Client: How does a binder cover a surface where greasy side chains sit among charged ones, without burying a charge that has no partner? That is the problem on this mostly helical site of a STAS/SEC14 domain-containing protein from Rhodospirillales.

The target is: MPFTVHNEAEGLWVTLTGFAVPYEFQEVALATATHPDRARHRYHLLDFTDIDHDALFALTEAIGVSHAAKSREIFGDRENPKFTGLISPHEKMQTVFQVFIDSDPRPPGHVIQRFTTVKQARTWIRERLAGDGSENAG

The starting minibinder, 67 residues in three helices, is: SRFDILLEILRRLKEIIKALIRLARRNPENSEEILRKIDILNRIIDRIWDLFDFDEYIEEVERRRRR

Folding the sequences together gives this model.
Amino acid sequence: MPFTVHNEAEGLWVTLTGFAVPYEFQEVALATATHPDRARHRYHLLDFTDIDHDALFALTEAIGVSHAAKSREIFGDRENPKFTGLISPHEKMQTVFQVFIDSDPRPPGHVIQRFTTVKQARTWIRERLAGDGSENAG
Amino acid sequence: SRFDILLEILRRLKEIIKALIRLARRNPENSEEILRKIDILNRIIDRIWDLFDFDEYIEEVERRRRR
Repeated sequence: MPFTVHNEAEGLWVTLTGFAVPYEFQEVALATATHPDRARHRYHLLDFTDIDHDALFALTEAIGVSHAAKSREIFGDRENPKFTGLISPHEKMQTVFQVFIDSDPRPPGHVIQRFTTVKQARTWIRERLAGDGSENAG
Repeated sequence: SRFDILLEILRRLKEIIKALIRLARRNPENSEEILRKIDILNRIIDRIWDLFDFDEYIEEVERRRRR
């Protein structure tokens, strides 16, 4: 699954297209974890809006659990707390996102939330960066 | 490097899985068998990732970037 990393002043916006397979989620995590500007990043927006729905056929709740465990291994303890937005208009992807969120063993201060649009995710990021960082994230 | 080899194997397994997804879409009556094959490939991918020392890989990438 091709993806593009868009470096922003305070975060990364990753856009994904084509077929999504389980391995590619780990590739995205590795790309963000090895980004040269990762120390200044406060957020990651993972945007699945334009993926081909074929990957949803192969996805299960087990994939969400597996990706959560691998994401923790990839990031380890070396990352600053980050706000992660998972974006897709597709109902099956929202189910996978929720399983990932429920299964994530991430350290305190890291927050994940799911959205149907990039605009909603960007509104959330602006609110978090305005000083609500570690408080009741929505 | 061994990371480059592992990543290439993963890329090839990814293409096989994509081909199987396309086949399952065309043959819904056989999709259960095809999904079992996909499950086997996913387990192989998980084992390949278990061979992958993420701390070492990330350090390697950062080292290459500096020099």

Consultant: Every structure and binding effect here is inferred by computation, not measured. At the start, binder helix 1 lies against target Phe19, Val21 and Tyr23, helix 2 against Tyr23 and Leu30, and helix 3 against Leu30, Thr34 and Ile74. Around this packing, the binder makes salt bridges to target Glu24, Glu27, Arg38, Lys70 and Arg78.

Client: What does W49Q/I58D/R65Y do?

Consultant: It ranks far worse than the start. Binder Trp49 originally rests on target Tyr23, Gln26 and Leu30, Ile58 meets target Ala33, and Arg65 hydrogen-bonds to the target's Thr34 backbone. The variant cannot be placed reliably, so its contacts are unknown. Making two hydrophobic contact residues polar is a plausible cause.

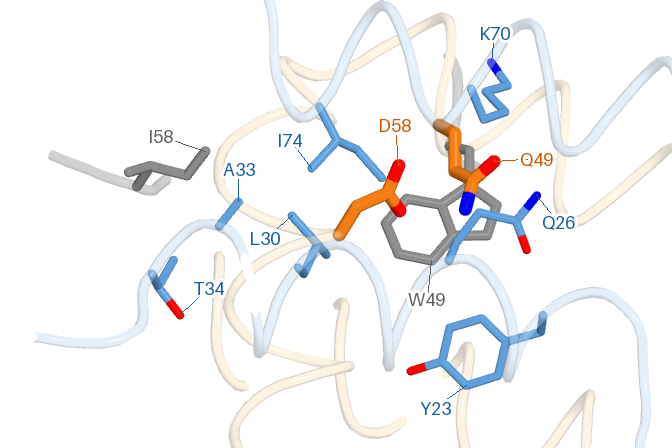
W49Q and I58D laid onto the earlier pose near target Tyr23, Leu30 and Ala33, with old side chains gray, new ones orange and target residues blue. In every panel, a dashed line is a polar contact in that particular model; the description keeps to bonds found in a majority of the models.

Client: How about K14S/I21V/F54P?

Consultant: This ranks better and becomes the current lead. Binder Val21 packs against target Phe19 and Leu59, whereas isoleucine only grazes target Val21. Ser14 gives up lysine's salt bridges to target Glu24 and Glu27, and Pro54 keeps target Glu73 and Ile74 but loses Leu30. Smaller side chains may let the helices seat better, though no edit is isolated.

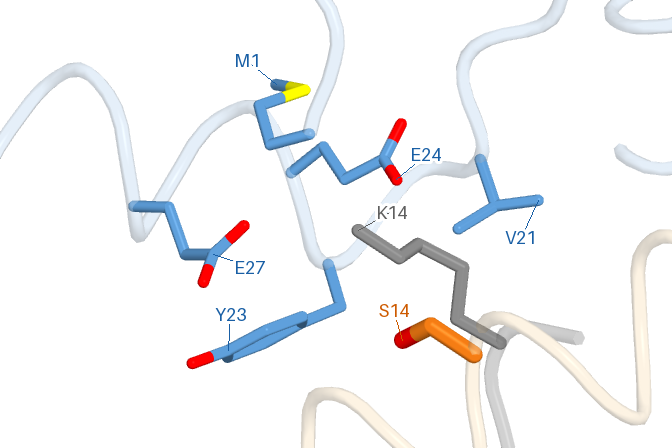
K14S beside target Val21, Tyr23, Glu24 and Glu27.

Client: And E15S/I17Q/E62D on that design?

Consultant: The ranking is essentially unchanged, so these edits are dropped. Ser15 removes a binder acid near target Glu24, but Gln17 loses isoleucine's packing on target Leu59. Asp62 preserves the salt bridge to target Arg38. Relieved repulsion and lost packing may cancel.

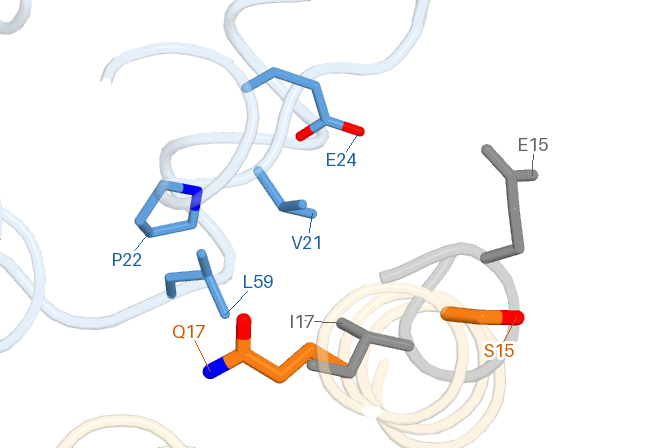
I17Q and E15S near target Val21, Pro22, Glu24 and Leu59.

Client: What happens with L10M/E56K/R65Q?

Consultant: It is predicted to strengthen binding, and all three edits join the current lead. Like arginine, binder Gln65 contacts target Pro36 and the Thr34 backbone, but it adds a hydrogen bond to target Arg38. A neutral amide plausibly suits that positive neighbour. Met10 still packs against target Tyr23, and Lys56 has no lasting contact. Elsewhere, binder Arg11 gains a salt bridge to target Glu27, while Arg25 loses one to target Asp52.

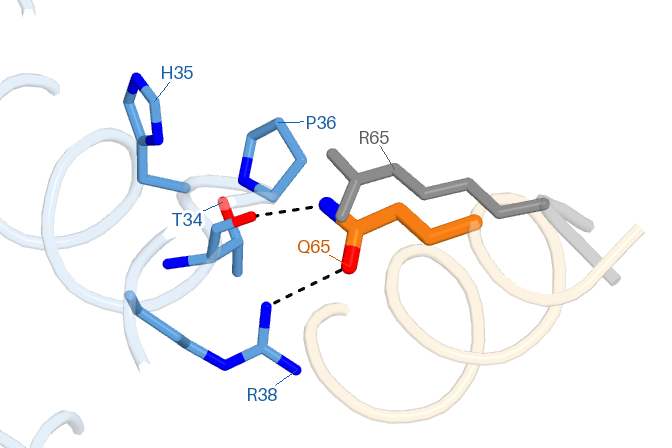
R65Q beside target Thr34, His35, Pro36 and Arg38.

Client: Where does R11T/P54L/V61L land?

Consultant: It ranks worse than the current lead. Thr11 loses the salt bridge to target Glu27, and Leu61, although larger than valine, loses contact with target Thr34. Leu54 adds target Ile74 to the Glu73 contact, which apparently does not compensate.

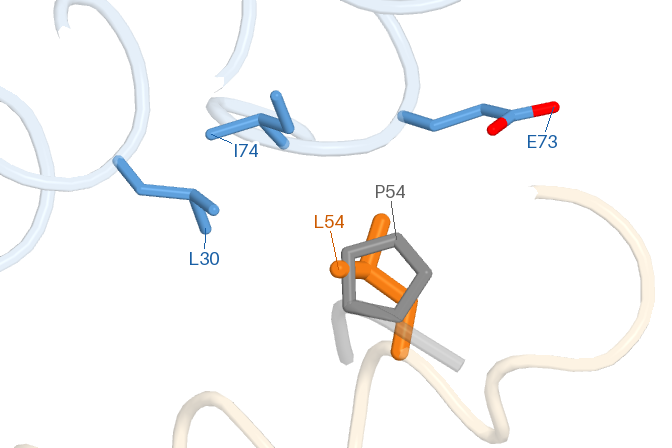
P54L near target Leu30, Glu73 and Ile74.

Client: What about M10K/V21I/Q65R?

Consultant: Binding is predicted to weaken. Binder Lys10 pairs with target Glu27, but binder Arg11 loses that same partner, so the bridge merely changes hands. Ile21 keeps target Phe19 while losing Phe57, and Arg65 lacks glutamine's hydrogen bond to target Arg38. Both reversions support the earlier edits without proving either.

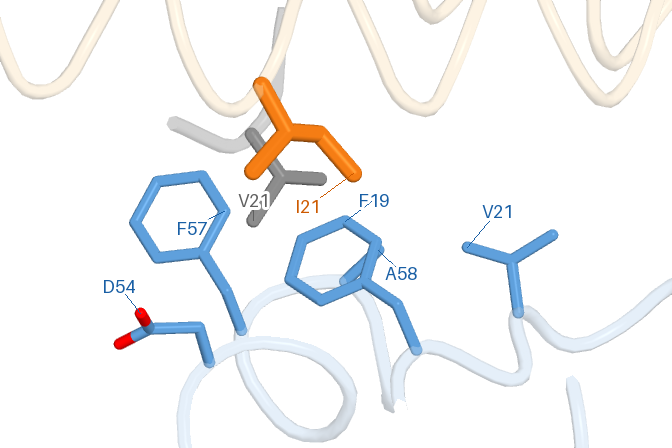
V21I near target Phe19, Val21 and Phe57.

Client: How does M10W/I58N fare?

Consultant: It ranks far worse. In the current lead, Met10 touches target Tyr23, and Ile58 nestles among target Leu30, Thr34, Ile74 and Arg78. No dependable pose emerges for the variant. Asparagine probably suits that largely nonpolar niche poorly, though tryptophan's bulk could also interfere.

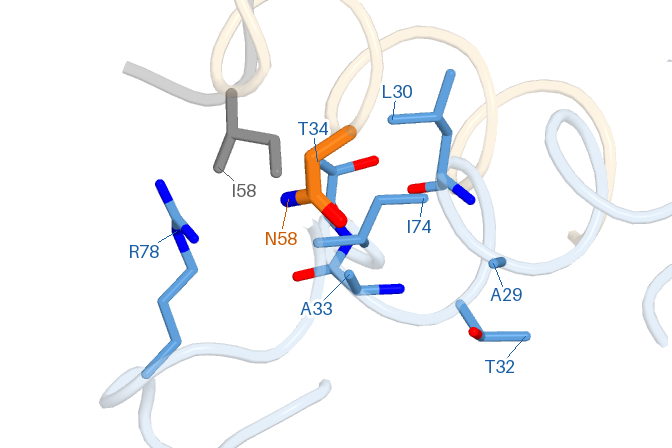
I58N laid onto the earlier pose among target Leu30, Thr34, Ile74 and Arg78.

Client: And R11E/K18H/P54N?

Consultant: This is predicted to weaken binding greatly. The current lead pairs Arg11 with target Glu27 and Lys18 with target Glu24; the lysine also lies along target Phe19 and Val21, and Pro54 meets target Glu73. The variant's placement is uncertain, but reversing one positive charge and largely removing another probably sits badly with this acidic patch.

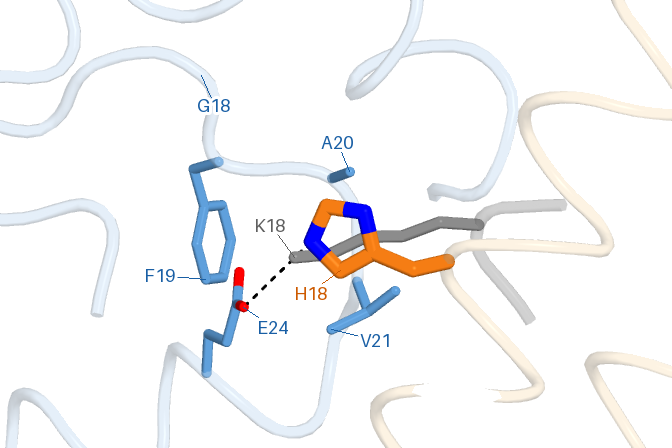
K18H beside target Phe19, Val21 and Glu24.

Client: What comes of R11T/I45Y/Q65W?

Consultant: The variant ranks far worse. Thr11 abandons target Glu27, which instead hydrogen-bonds to binder Tyr45, still packed against target Tyr23. Trp65 spreads over target Thr34, His35, Pro36 and Arg38 without glutamine's hydrogen bonds. The binder shifts, and its Met10 leaves target Tyr23. Added aromatic surface seems a poor trade for those interactions.

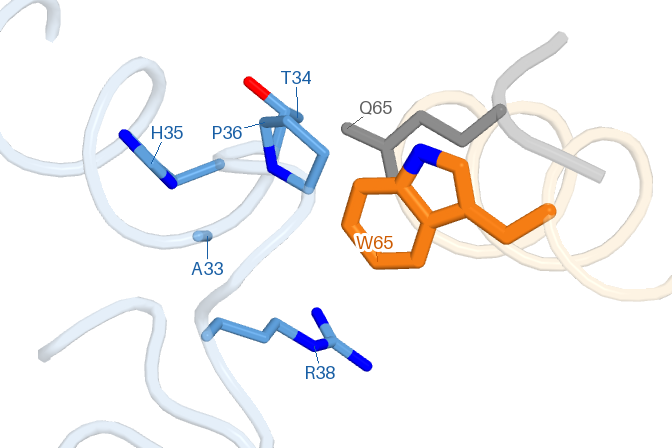
Q65W against target Thr34, His35, Pro36 and Arg38.

Client: What is the prediction for W49Y/I58Q?

Consultant: Binding is predicted to weaken sharply. Binder Trp49 spans two target helices, from Tyr23, Gln26 and Leu30 across to Lys70 and Ile74, and hydrogen-bonds to Glu73. In a shifted pose, Tyr49 reaches only the second side, at target His67, Lys70, Ser71 and Ile74. Gln58 exchanges isoleucine's packing for a hydrogen bond to the target's Gly76 backbone. Two likely anchors are disturbed together.

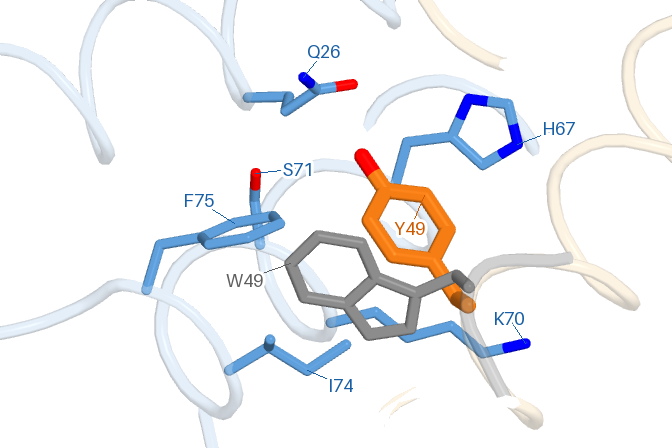
W49Y near target His67, Lys70 and Ile74, with the old binder laid onto the new pose.

Client: And L7V/R22F/W49Y?

Consultant: That ranks worse. Tyr49 keeps target Tyr23 and Gln26, hydrogen-bonding to the latter, but loses Leu30, Lys70, Glu73 and Ile74. Binder position 7 remains marginal, and Phe22 touches target Phe19 as arginine does. A single ring at position 49 appears too small to span both target helices.

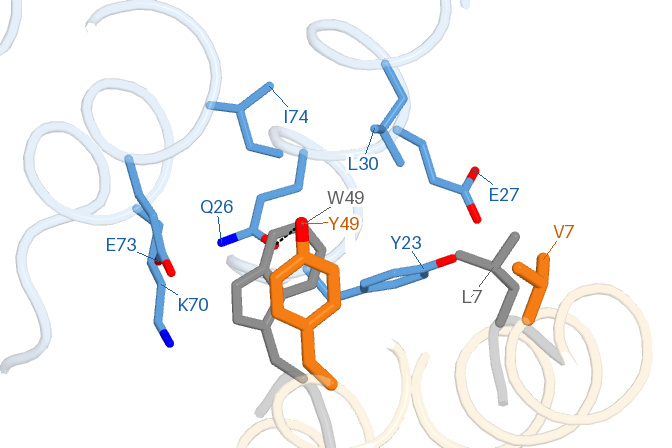
W49Y and L7V near target Tyr23, Gln26, Leu30 and Ile74.

Client: How does S14Y/I17V/V61T compare?

Consultant: It ranks far worse. Where serine makes only glancing contact, Tyr14 packs against target Val21, Pro22 and Tyr23 and adds a backbone hydrogen bond. Thr61 keeps target Thr34. However, Val17 loses target Val21, binder Val21 loses target Phe57, and binder Ile45 loses target Tyr23. Bulk at position 14 may disturb the surrounding packing.

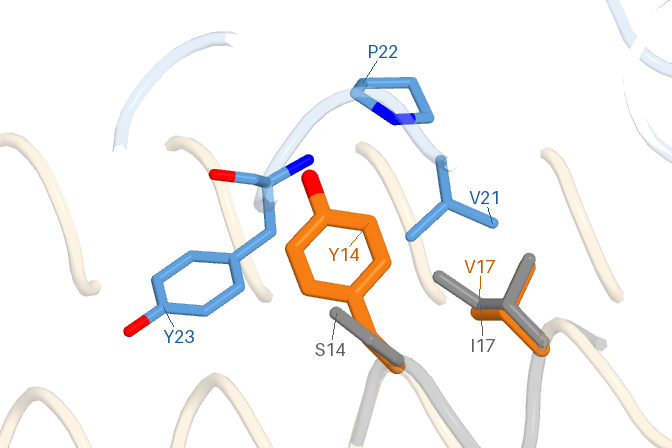
S14Y and I17V beside target Val21, Pro22 and Tyr23.

Client: What about R11W/R22V/Q65G?

Consultant: These edits are predicted to weaken binding. Trp11 only brushes the target, in place of a salt bridge to its Glu27, and Gly65 gives up target Thr34, Pro36 and Arg38. Val22 still reaches target Phe19. The lost polar contacts are likely costs, and glycine may also loosen the helix end.

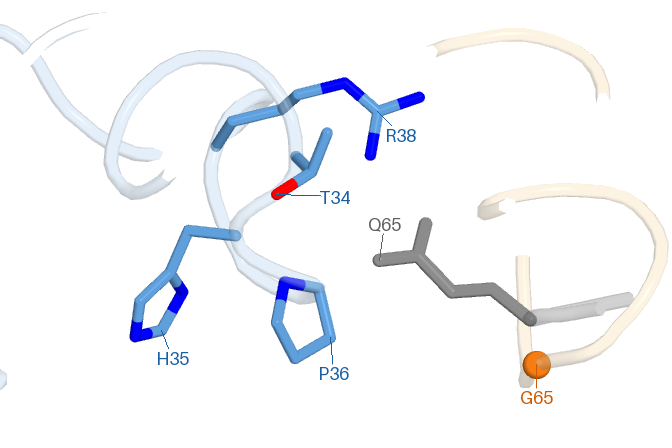
Q65G near target Thr34, Pro36 and Arg38.

Client: What does R25H/D46T/P54H give?

Consultant: A variant that ranks far worse. His25 loses arginine's salt bridge to target Asp54 and its packing on Phe57, while Thr46 loses aspartate's bridge to target Lys70. His54 touches target Ile74 instead of Glu73. Removing charge pairs from two binder helices may explain the drop.

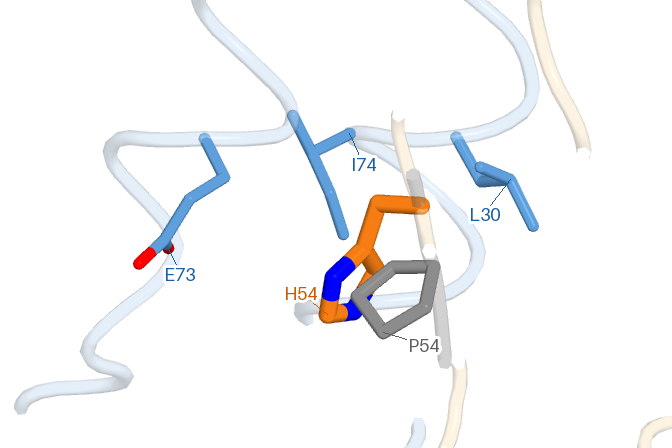
P54H beside target Leu30, Glu73 and Ile74.

Client: And M10L/R22K/D55Y?

Consultant: It is predicted to weaken binding substantially. Tyr55 replaces aspartate's salt bridge to target Arg78 with a hydrogen bond to the target's Glu73 backbone. Lys22 loses target Phe19 despite keeping its charge, while Leu10 retains target Tyr23. Either loss could contribute, as could the packing that binder Val21 and Arg25 lose on target Phe57.

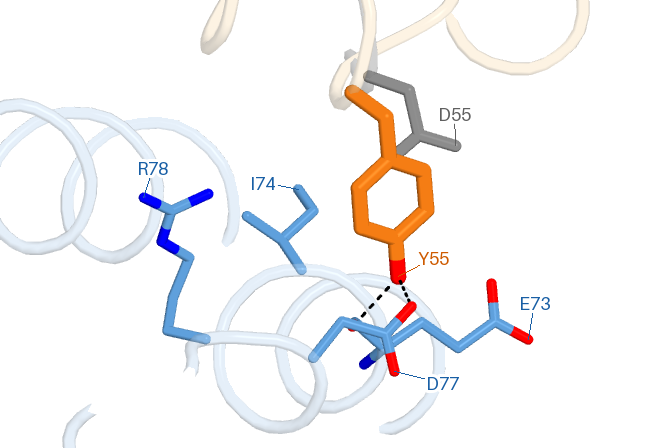
D55Y near target Glu73, Asp77 and Arg78.

Client: How does L35F/N42E fare?

Consultant: It ranks better and becomes the current lead. The old side chains hardly reach target Phe57 and Pro22. Now Phe35 packs against target Leu59 and Ala62, and Glu42 against target Ile63, although binder Ile17 loses target Val21. Larger side chains seem to extend helix 2's grip onto a hydrophobic patch, with glutamate offering its carbon chain rather than a salt bridge.

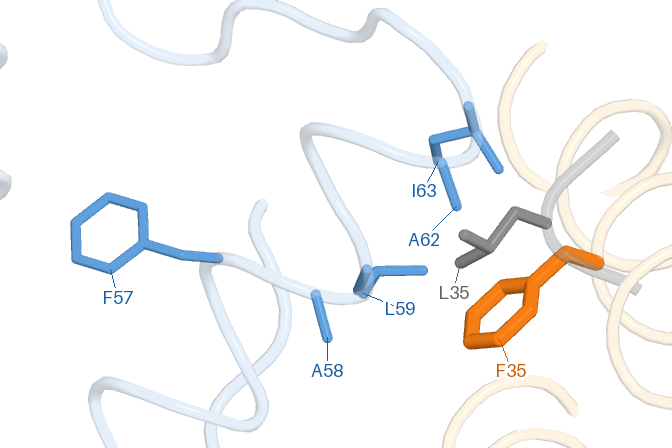
L35F beside target Phe57, Leu59, Ala62 and Ile63.

Client: What happens with D39N/P54D/D55E?

Consultant: This one ranks far worse. Replacing a lightly touching proline, Asp54 puts negative charge near target Glu73, and Glu55 loses the bridge to target Arg78. Asn39 gains a hydrogen bond to target Thr60, but the binder moves and its Trp49 leaves target Tyr23 and Leu30. Repulsion and the lost bridge plausibly drive that shift.

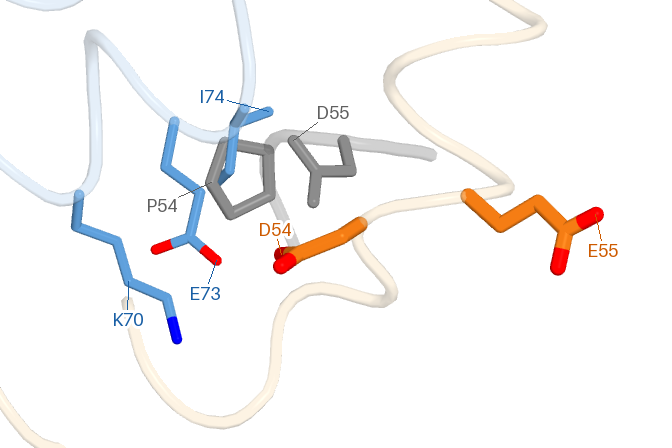
P54D and D55E near target Lys70, Glu73 and Ile74, with the old binder laid onto the new pose.

Client: How about W49Y/V61H?

Consultant: Binding is predicted to weaken. Tyr49 retains only target Gln26, losing tryptophan's packing on Tyr23, Leu30 and Ile74 and its hydrogen bond to Glu73. His61 keeps target Thr34, while binder Asp55 and Ile58 both lose target Arg78. Tyrosine again looks an incomplete substitute, though histidine may share the cost.

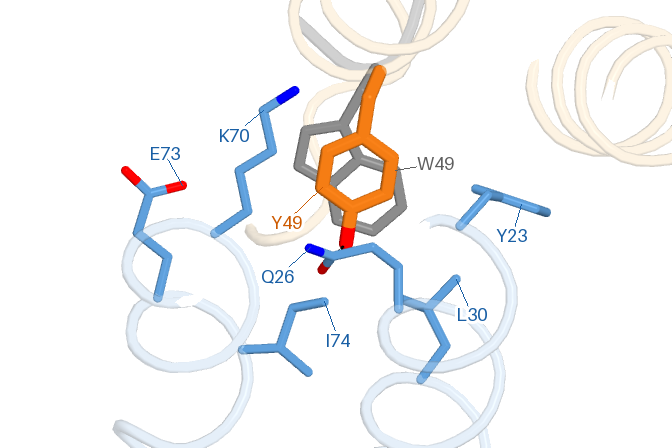
W49Y among target Tyr23, Gln26, Leu30, Glu73 and Ile74.

Client: And R25F/E42Q/Q65L?

Consultant: It ranks worse. Phe25 packs against target Ala55 and Ala58 but forfeits the salt bridge to target Asp52 that arginine makes in the current lead. Leu65 cannot reproduce glutamine's hydrogen bonds to target Thr34 and Arg38. Gln42 keeps target Ile63 and adds His67, so the two polar losses seem the likelier causes.

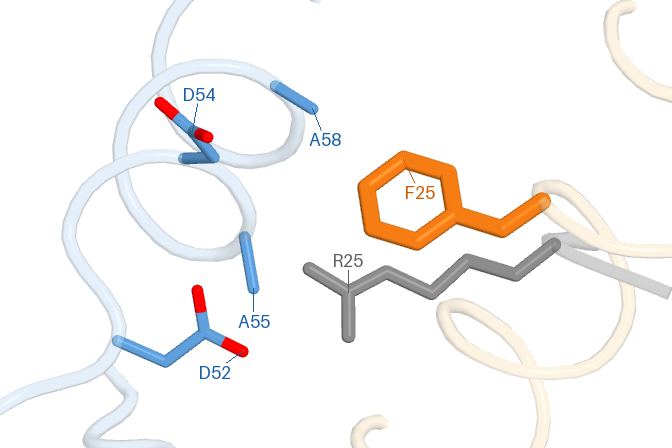
R25F near target Asp52, Asp54, Ala55 and Ala58.

Client: Which design ranks best overall?

Consultant: The one carrying L10M/K14S/I21V/L35F/N42E/F54P/E56K/R65Q. It ranks far better than the start, and its interface is predicted with confidence.

Its sequence is: SRFDILLEIMRRLSEIIKALVRLARRNPENSEEIFRKIDILERIIDRIWDLFDPDKYIEEVERRQRR

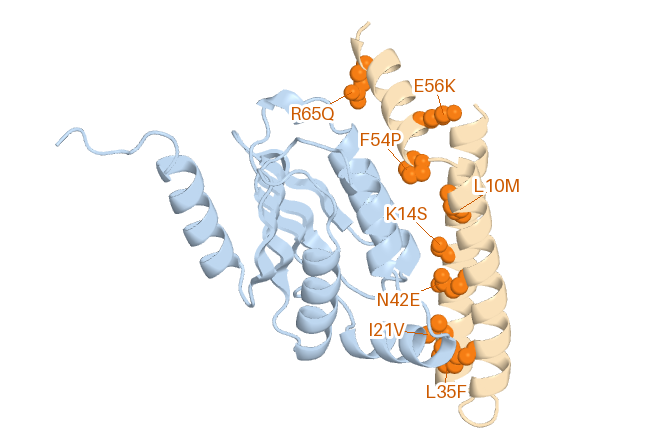
The whole final complex, with the target pale blue, the binder pale orange and side chains that differ from the start as orange spheres.

Client: So what does this target want from a binder?

Consultant: The edits come in groups, so single-position preferences remain inferences. The predictions favor a hydrophobic centre, with binder Trp49 spanning target Tyr23, Leu30 and Ile74, and Ile58 against target Leu30, Ala33 and Thr34. Binder Met10 and Ile45 cover target Tyr23, Phe52 and Tyr57 cover target Leu30, and Val61 meets target Thr34. Compact residues are favored at binder positions 14, 21 and 54, and longer reach at 35 and 42, toward target Leu59, Ala62 and Ile63.

Around that centre, the predictions favor matched polar partners: binder Lys18 and Arg25 for target Glu24 and Asp52, Arg11 near target Glu27, Asp55 and Glu62 for target Arg78 and Arg38, and Gln65 for the target's Thr34 backbone and Arg38. They disfavor a smaller side chain at binder position 49, a polar one at 58, new acids facing target Glu27 or Glu73, and bulk added at the expense of salt bridges or hydrogen bonds.